Biochemist: The target is a putative flagellar FlbD family protein from Bacillota, possibly just one domain of it.

Its sequence: MIKLTKFNSQTNKKGEFVLNAEIIETIEETPDTVITLTNGKKFIVEEAMDEIVRRVMKYRRALHQF

The starting antibody Fv: VH: QVQLVQSGAEVKKPGSSVKVSCKASGGSSSNFSISWVRQAPGQGLEWMGWISKLFGGTNYAQKFQGRVIITADESSNTAYMELNSLKSEDTAVYYCAKNVLSKKLDIRNLRFSDLGIWGQGTMVTVSS VL: DIVLTQTPLSLPVSLGDQASISCRSSQSLIDYFGENNLHWYLQKPGQSPKLLIYKASNRESGVPDRFSGSGSGTDFTLKISRVEAEDLGVYFCSQIDSSGIFTFGAGTKLELK

This is the structural model for those sequences.
């Protein structure tokens, strides 16, 4: 699981949420950071693409010893 | 296209230190890592270490542990390599090199260890 | 550290020859996803190294198809089907281990007879 941040327009606040890293398929910056899940669902997040990849790799190393 | 531009050649005395800069310019400035690789005259490539957002810090080759400090200044897109206690055997061309992620990544097929972009090299001469 | 052993260290050729360069690793280079983290570079005289092949067999953009990489685990080969003058220089293989430490092979100099 990794923690990410999306903008909640109804509260005008940034909302933190936790996402299962195993269901992430792609990450794209154009210029917003968009995560696409394996089921096709998309999220716009505040974190830069390289930071998300770092968190995913840290999660994987914790599970798989690298 | 991203370019890496390094600081100019240096002549140093034994026992001193050198700090070489590596500025990224053009294209996307997002970096997972910056590696430093040296090449003594007529010799092969020797990896010294890297600073990596992917691995959350610095790693150094055992040979250079304790003598090399690799840092980065994100505001200027510049990485630095400082080598201390210089010896004549440290005479070499010093390269910075990096990989860059594309604007769209497949998480199952990451490219992170291939060095696709290289600086022009910085000659450091250590002589008494 | 993982040792990469390249053979031969010098490879004299005539233009148009096929060339074959070996890189042998002291440990398997297959990562968690089954990919080989073995890469090939060419350094032409007076130039910085240039990436040719990543992950054992994938050509980098702009690299001619006369270059091919093969192998898995510990034994890897770079082949040039028809050597051209622009292919002359020193070829290096590289890898990263599970601790994030890179090493290079010693290099193979491709030079005219």
């Amino acid at each position: 699981m990794i923690k990410l941040t999306k903008f909640n327009s109804q509260t005008n606040k940034k909302g933190e949420f936790v996402l299962n890293a195993e269901i992430i398929e792609t990450i794209e910056e154009t210029p917003d950071t968009v995560i696409t899940l394996t089921n096709g669902k998309k999220f716009i997040v505040e974190e830069a693409m390289d930071e998300i990849v770092r968190r995913v790799m840290k999660y994987r190393r914790a599970l798989h010893q690298f | 296209q991203v370019q890496l531009v390094q600081s100019g050649a240096e002549v140093k005395k034994p026992g001193s230190s050198v700090k070489v800069s590596c500025k990224a310019s053009g294209g996307s400035s997002s970096n997972f890592s910056i590696s430093w690789v040296r090449q003594a005259p007529g010799q092969g490539l020797e990896w010294m270490g890297w600073i990596s957002k992917l691995f959350g810090g610095t790693n150094y080759a055992q040979k250079f542990q304790g003598r090399v400090i690799i840092t980065a200044d994100e505001s200027s897109n510049t990485a630095y390599m400082e080598l201390n206690s210089l010896k004549s055997e440290d005479t070499a061309v010093y390269y910075c090199a990096k990989n860059v992620l594309s604007k769209k990544l497949d998480i199952r097929n990451l490219r992170f260890s291939d060095l696709g972009i290289w600086g022009q090299g910085t000659m450091v001469t250590v002589s008494s | 550290d993982i040792v990469l052993t390249q053979t031969p260290l010098s490879l004299p050729v005539s233009l148009g020859d096929q060339a074959s360069i070996s890189c042998r690793s002291s440990q398997s280079l297959i990562d968690y996803f089954g990919e080989n983290n073995l890469h090939w570079y060419l350094q032409k005289p007076g130039q910085s190294p240039k990436l040719l092949i990543y992950k054992a067999s994938n050509r980098e953009s702009g690299v001619p198809d006369r270059f091919s990489g093969s192998g898995s685990g510990t034994d890897f080969t770079l082949k040039i089907s028809r050597v051209e003058a622009e292919d002359l220089g020193v070829y290096f293989c590289s890898q990263i281990d599970s601790s994030g430490i890179f090493t290079f092979g010693a290099g193979t100099k491709l030079e005219l007879k």

Which site are we looking at?

Structural biologist: Target residues I24 to T30, mostly strand, and a helical stretch from M49 to R61. All structures and binding effects here are computed, not measured. HC and LC mark the antibody's heavy and light chains, each numbered sequentially, and unmarked residues are the target's.

Biochemist: The first candidate is HC I107V, in CDR-H3. What happens?

Structural biologist: The modelled interface improves, and we keep the edit. The starting design has no reliable placement on the target, whereas HC V107 settles against I24, T26, I27 and V56, its backbone hydrogen-bonding to E25's backbone and to R60. Valine is one carbon smaller and may fit this largely hydrophobic patch more easily.

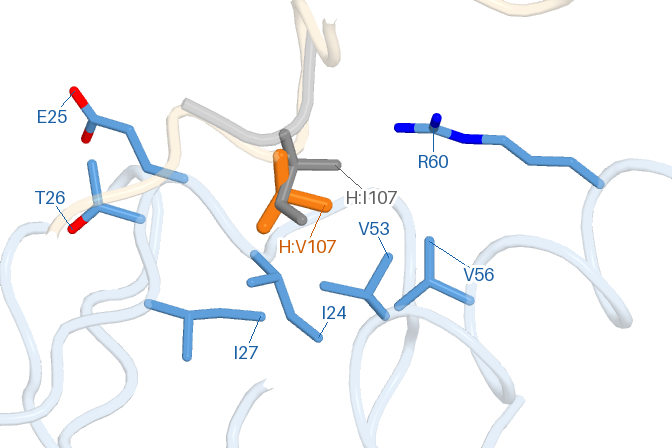
HC I107V among target I24 to I27, V53, V56 and R60, with the old side chain gray, the new one orange and the target's residues blue. These views use one predicted model apiece and draw its polar contacts as dashes; the discussion ignores those that don't recur across predictions.

Biochemist: And HC L105V, in the same loop?

Structural biologist: It improves the modelled interface and is carried forward. Both residues make a backbone hydrogen bond with I27 and rest against M49. The gains lie elsewhere: HC L110 meets V53, while HC F55 and HC F112 reach F66. The local contacts don't explain that shift.

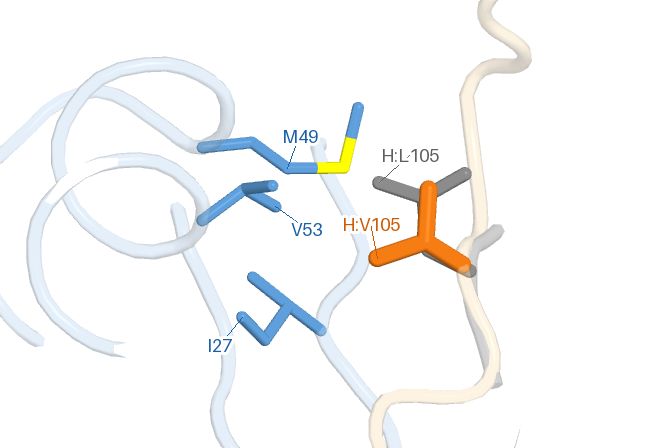
HC L105V with target I27, M49 and V53.

Biochemist: What about HC R111V, also in CDR-H3?

Structural biologist: The modelled interface improves greatly, making this the best design so far. Neither residue touches the target consistently, so the effect is presumably indirect, through loop shape or charge. HC S30 gains a hydrogen bond to E51, HC N31 meets D50, and HC L101 meets M49. Meanwhile HC F32 leaves V53, HC F55 leaves F66, and HC K104 leaves T26.

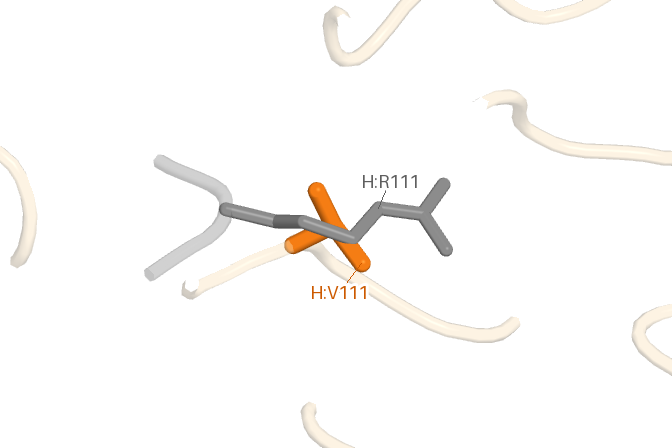
HC R111V, with no target residue near enough to be drawn.

Biochemist: How does HC V107Q fare?

Structural biologist: The modelled interface deteriorates sharply, so valine stays. Glutamine retains the backbone bond with E25 but loses valine's packing along I24 to I27 and its bond to R60. HC S30 and HC N31 also let go of the helix. A longer, polar side chain seems poorly suited to this patch.

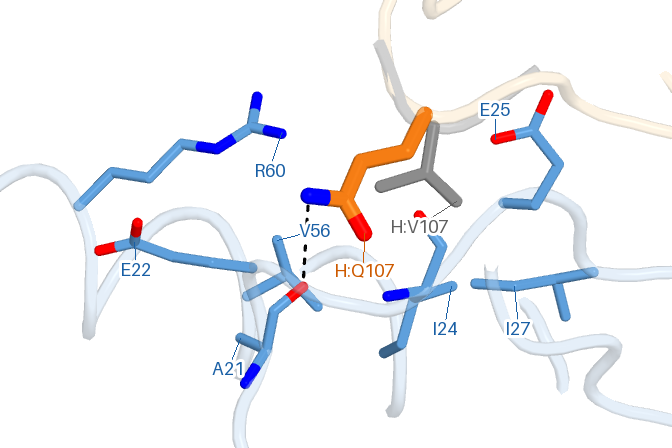
HC V107Q with target I24, E25, I27, V56 and R60.

Biochemist: Over in CDR-H2, what does HC G56E do?

Structural biologist: The modelled interface is essentially unchanged, and we keep glycine. Glycine only grazes R61, while glutamate lies against it and forms a salt bridge. The charges match, but the pairing may merely repay the cost of shedding water and giving up glycine's flexibility.

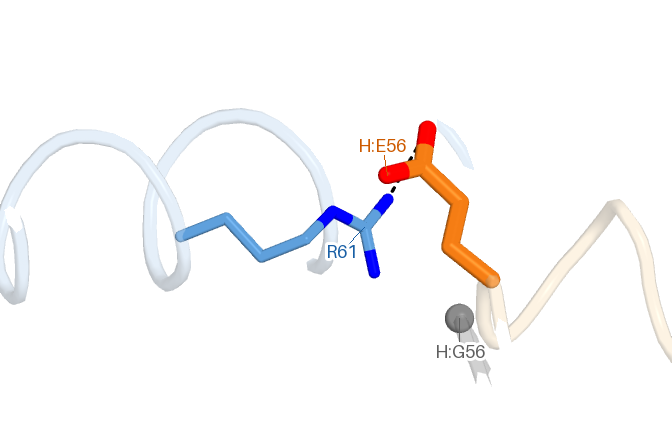
HC G56E beside target R61.

Biochemist: And HC L54A+F55Y, in that same loop?

Structural biologist: The modelled interface deteriorates markedly, and the pair is dropped. HC L54 sits against V53 and R54, which alanine only brushes. Tyrosine trades phenylalanine's contact with M57 for one with V53 and a backbone hydrogen bond to R61. Lost hydrophobic coverage of the helix is a plausible cause, but either edit could be responsible.

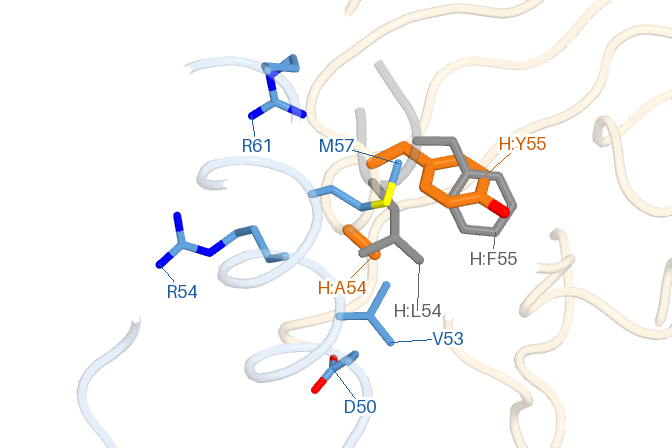
HC L54A+F55Y with target D50, V53, R54, M57 and R61.

Biochemist: Back in CDR-H3, what comes of HC L101Y+V107Y?

Structural biologist: A large deterioration in the modelled interface, so we keep neither edit. HC L101 covers M49 and V53, and HC V107 lies along the strand, but with both tyrosines the antibody has no dependable placement. The rings may crowd those spots, though we cannot separate their effects.

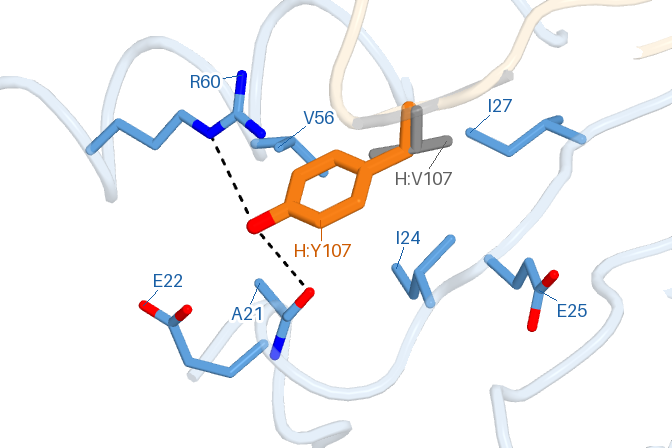
HC V107Y with target I24, E25, I27, V56 and R60.

Biochemist: What about HC S30W+K104L, spanning CDR-H1 and CDR-H3?

Structural biologist: The modelled interface deteriorates substantially, and both are set aside. Serine touches D50 and hydrogen-bonds to E51, while tryptophan finds no lasting contact. Leucine still touches E28, but lacks lysine's complementary charge. HC L101 also loses M49, and LC Y32 its hydrogen bond to E25. Both edits put hydrophobic groups near acidic residues, so either could contribute.

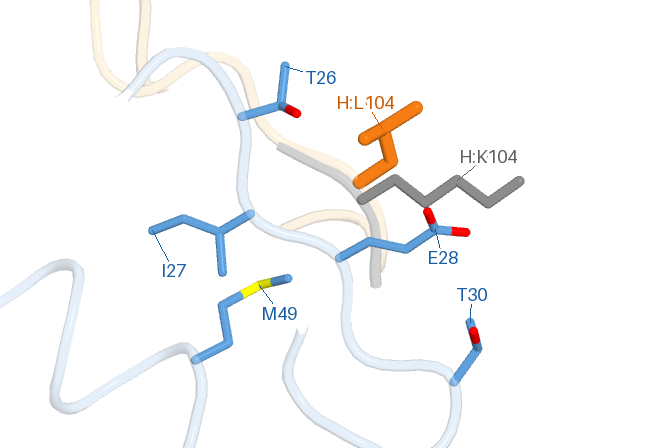
HC K104L with target T26, I27, E28, T30 and M49.

Biochemist: And HC F55L+V105Q?

Structural biologist: With these the modelled interface improves, and both join the best design so far. Leucine only skims V53, M57 and R61, where phenylalanine rests against M57. Glutamine keeps valine's backbone bond with I27 and its M49 contact, though not its packing against I27. Nearby, HC K103 gains E29, HC K104 gains T30, and HC L101 gains D50, while HC V107 loses T26 and LC Y32 loses its bond to E25. The loop may be seated differently, but neither edit can take the credit alone.

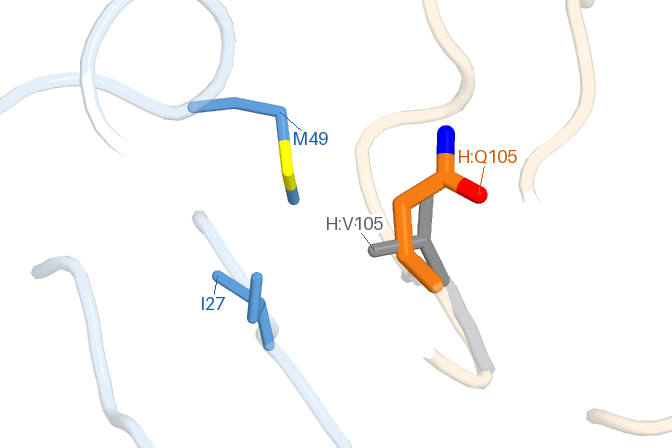
HC V105Q with target I27 and M49.

Biochemist: From there, what does HC L55N do?

Structural biologist: The modelled interface deteriorates severely, so leucine remains. Leucine touches V53, M57 and R61 only lightly, yet with asparagine no convincing placement emerges. Even loose hydrophobic cover may matter here, or asparagine may reshape the loop.

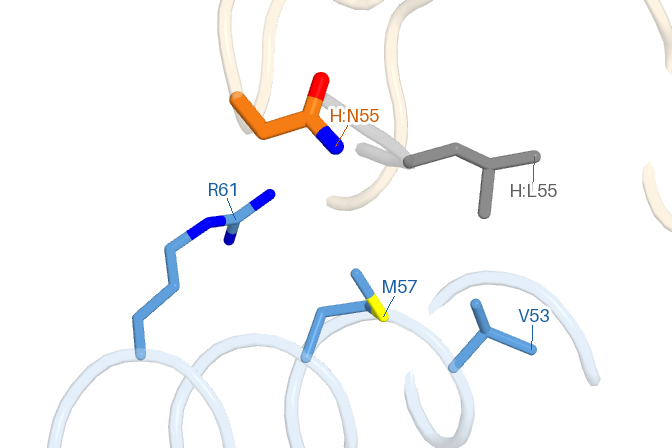
HC L55N, laid onto the earlier design's pose, with target V53, M57 and R61.

Biochemist: How about HC L101F?

Structural biologist: The modelled interface deteriorates, and the edit is not kept. Phenylalanine retains leucine's contacts with M49 and V53 but loses D50. HC S30 loses D50 and E51, and HC K103 its packing against E29, although HC V107 regains T26 and LC Y32 its bond to E25. A rigid ring may displace its neighbours, which would also fit the tyrosine candidate.

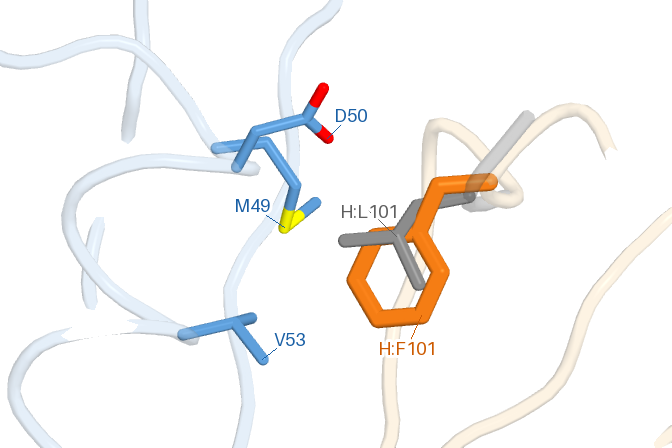
HC L101F with target M49, D50 and V53.

Biochemist: What happens with LC F33D, in CDR-L1?

Structural biologist: That edit makes the modelled interface deteriorate, so phenylalanine stays. Its ring lies against T26 and E28, whereas aspartate holds no stable contact. Aspartate offers less surface and is probably repelled by the acidic strand.

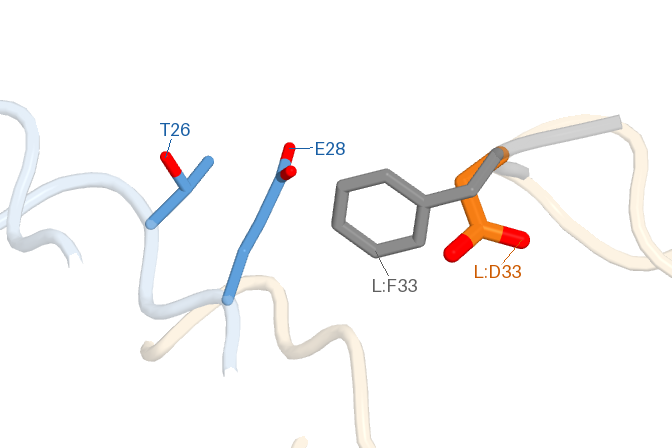
LC F33D with target T26 and E28.

Biochemist: And HC K104T?

Structural biologist: The modelled interface deteriorates heavily, and we retain lysine. It reaches E28 and T30, while the threonine candidate cannot be placed with confidence. Length and positive charge may both count beside this acidic stretch, consistent with the earlier candidate carrying leucine here.

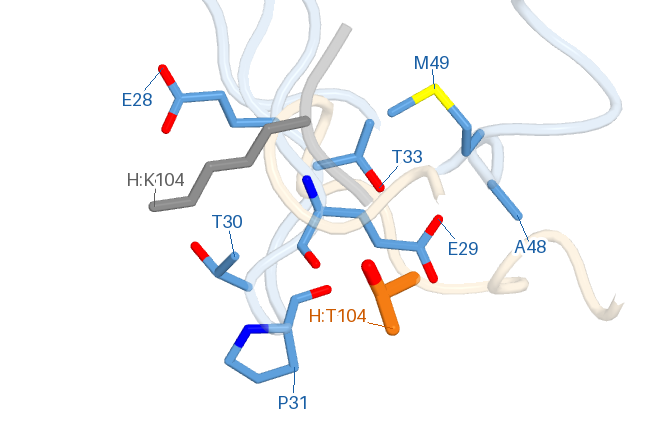
HC K104T, laid onto the earlier design's pose, with target E28, E29, T30 and M49.

Biochemist: What does HC L55I give?

Structural biologist: The modelled interface stays about level, and leucine is kept. Isoleucine likewise brushes V53 and M57, though it misses R61. Set beside asparagine, this suggests that hydrophobic character matters more here than exact branching.

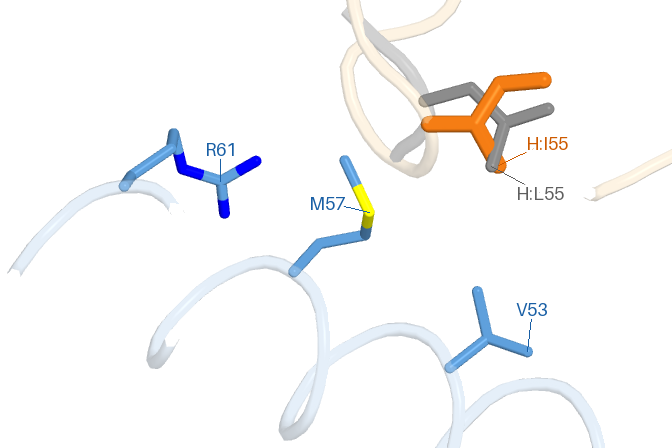
HC L55I with target V53, M57 and R61.

Biochemist: And HC D106A, in CDR-H3?

Structural biologist: There is no real change in the modelled interface, so aspartate stays. Both residues make only glancing contact with E25 and T26. Removing a negative charge near E25 might be expected to help, but this side chain appears to contribute little.

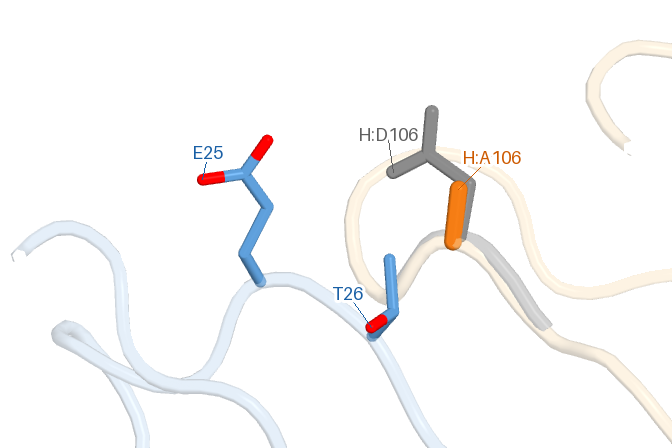
HC D106A with target E25 and T26.

Biochemist: What about HC S102Y+L110W, both in that loop?

Structural biologist: The modelled interface deteriorates drastically, and neither is adopted. HC S102 just grazes M49, and HC L110 nestles against V53 and M57. With both aromatics there is no trustworthy placement. Crowding against the helix is plausible, but we cannot assign it to one edit.

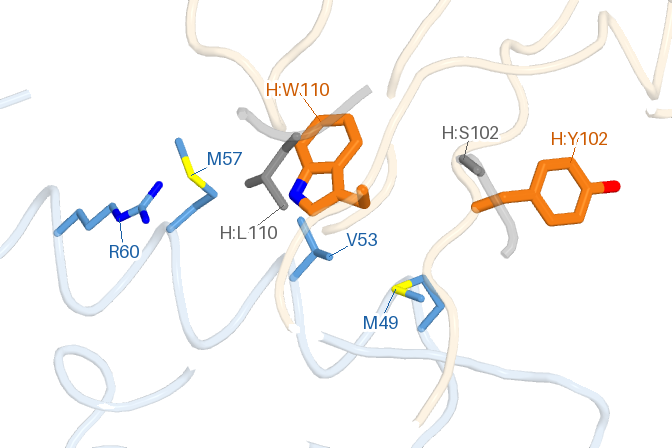
HC S102Y+L110W, laid onto the earlier design's pose, with target M49, V53, M57 and R60.

Biochemist: Which design comes out best overall?

Structural biologist: The one carrying HC F55L+L105Q+I107V+R111V relative to the start. Its modelled interface is greatly improved and confidently predicted.

Its sequence: VH: QVQLVQSGAEVKKPGSSVKVSCKASGGSSSNFSISWVRQAPGQGLEWMGWISKLLGGTNYAQKFQGRVIITADESSNTAYMELNSLKSEDTAVYYCAKNVLSKKQDVRNLVFSDLGIWGQGTMVTVSS VL: DIVLTQTPLSLPVSLGDQASISCRSSQSLIDYFGENNLHWYLQKPGQSPKLLIYKASNRESGVPDRFSGSGSGTDFTLKISRVEAEDLGVYFCSQIDSSGIFTFGAGTKLELK

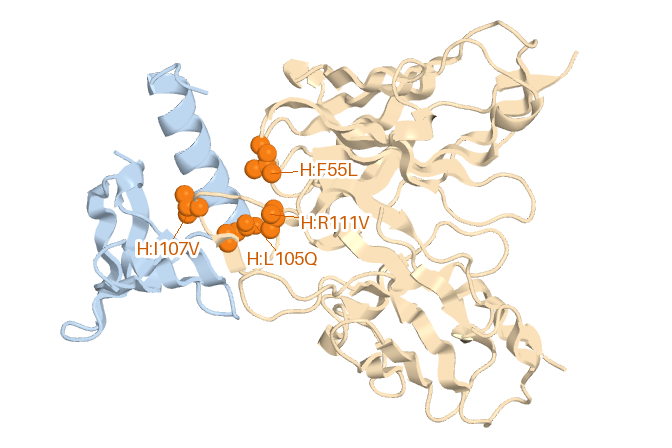
The whole final complex, with the target pale blue, the binder pale orange and side chains that differ from the start as orange spheres.

Biochemist: So what does this target want from a binder?

Structural biologist: The predictions favor a CDR-H3 that runs along the target's strand, with HC K103, HC Q105 and HC V107 making backbone bonds to E29, I27 and E25. HC 107 does best with a compact hydrophobic valine, while HC 105 keeps its bond as leucine, valine or glutamine. The acidic stretch appears to suit lysines, with HC K103 forming a salt bridge to E29 and HC K104 beside E28, plus the ring of LC F33 over T26 and E28.

On the helix, the models favor leucines at HC 54, 101 and 110, which between them cover M49, V53 and M57, and a hydrophobic residue at HC 55. HC S30 and HC N31 supply small polar partners around D50 and E51, and the CDR-H2 backbone bonds to R61. Away from direct contact, valine is preferred to arginine at HC 111.

They argue against glutamine at HC 107, asparagine at HC 55, threonine at HC 104, aspartate at LC 33 and phenylalanine at HC 101. Bulky aromatics at HC 30, 102, 107 and 110 also look risky, though that evidence comes only from paired edits.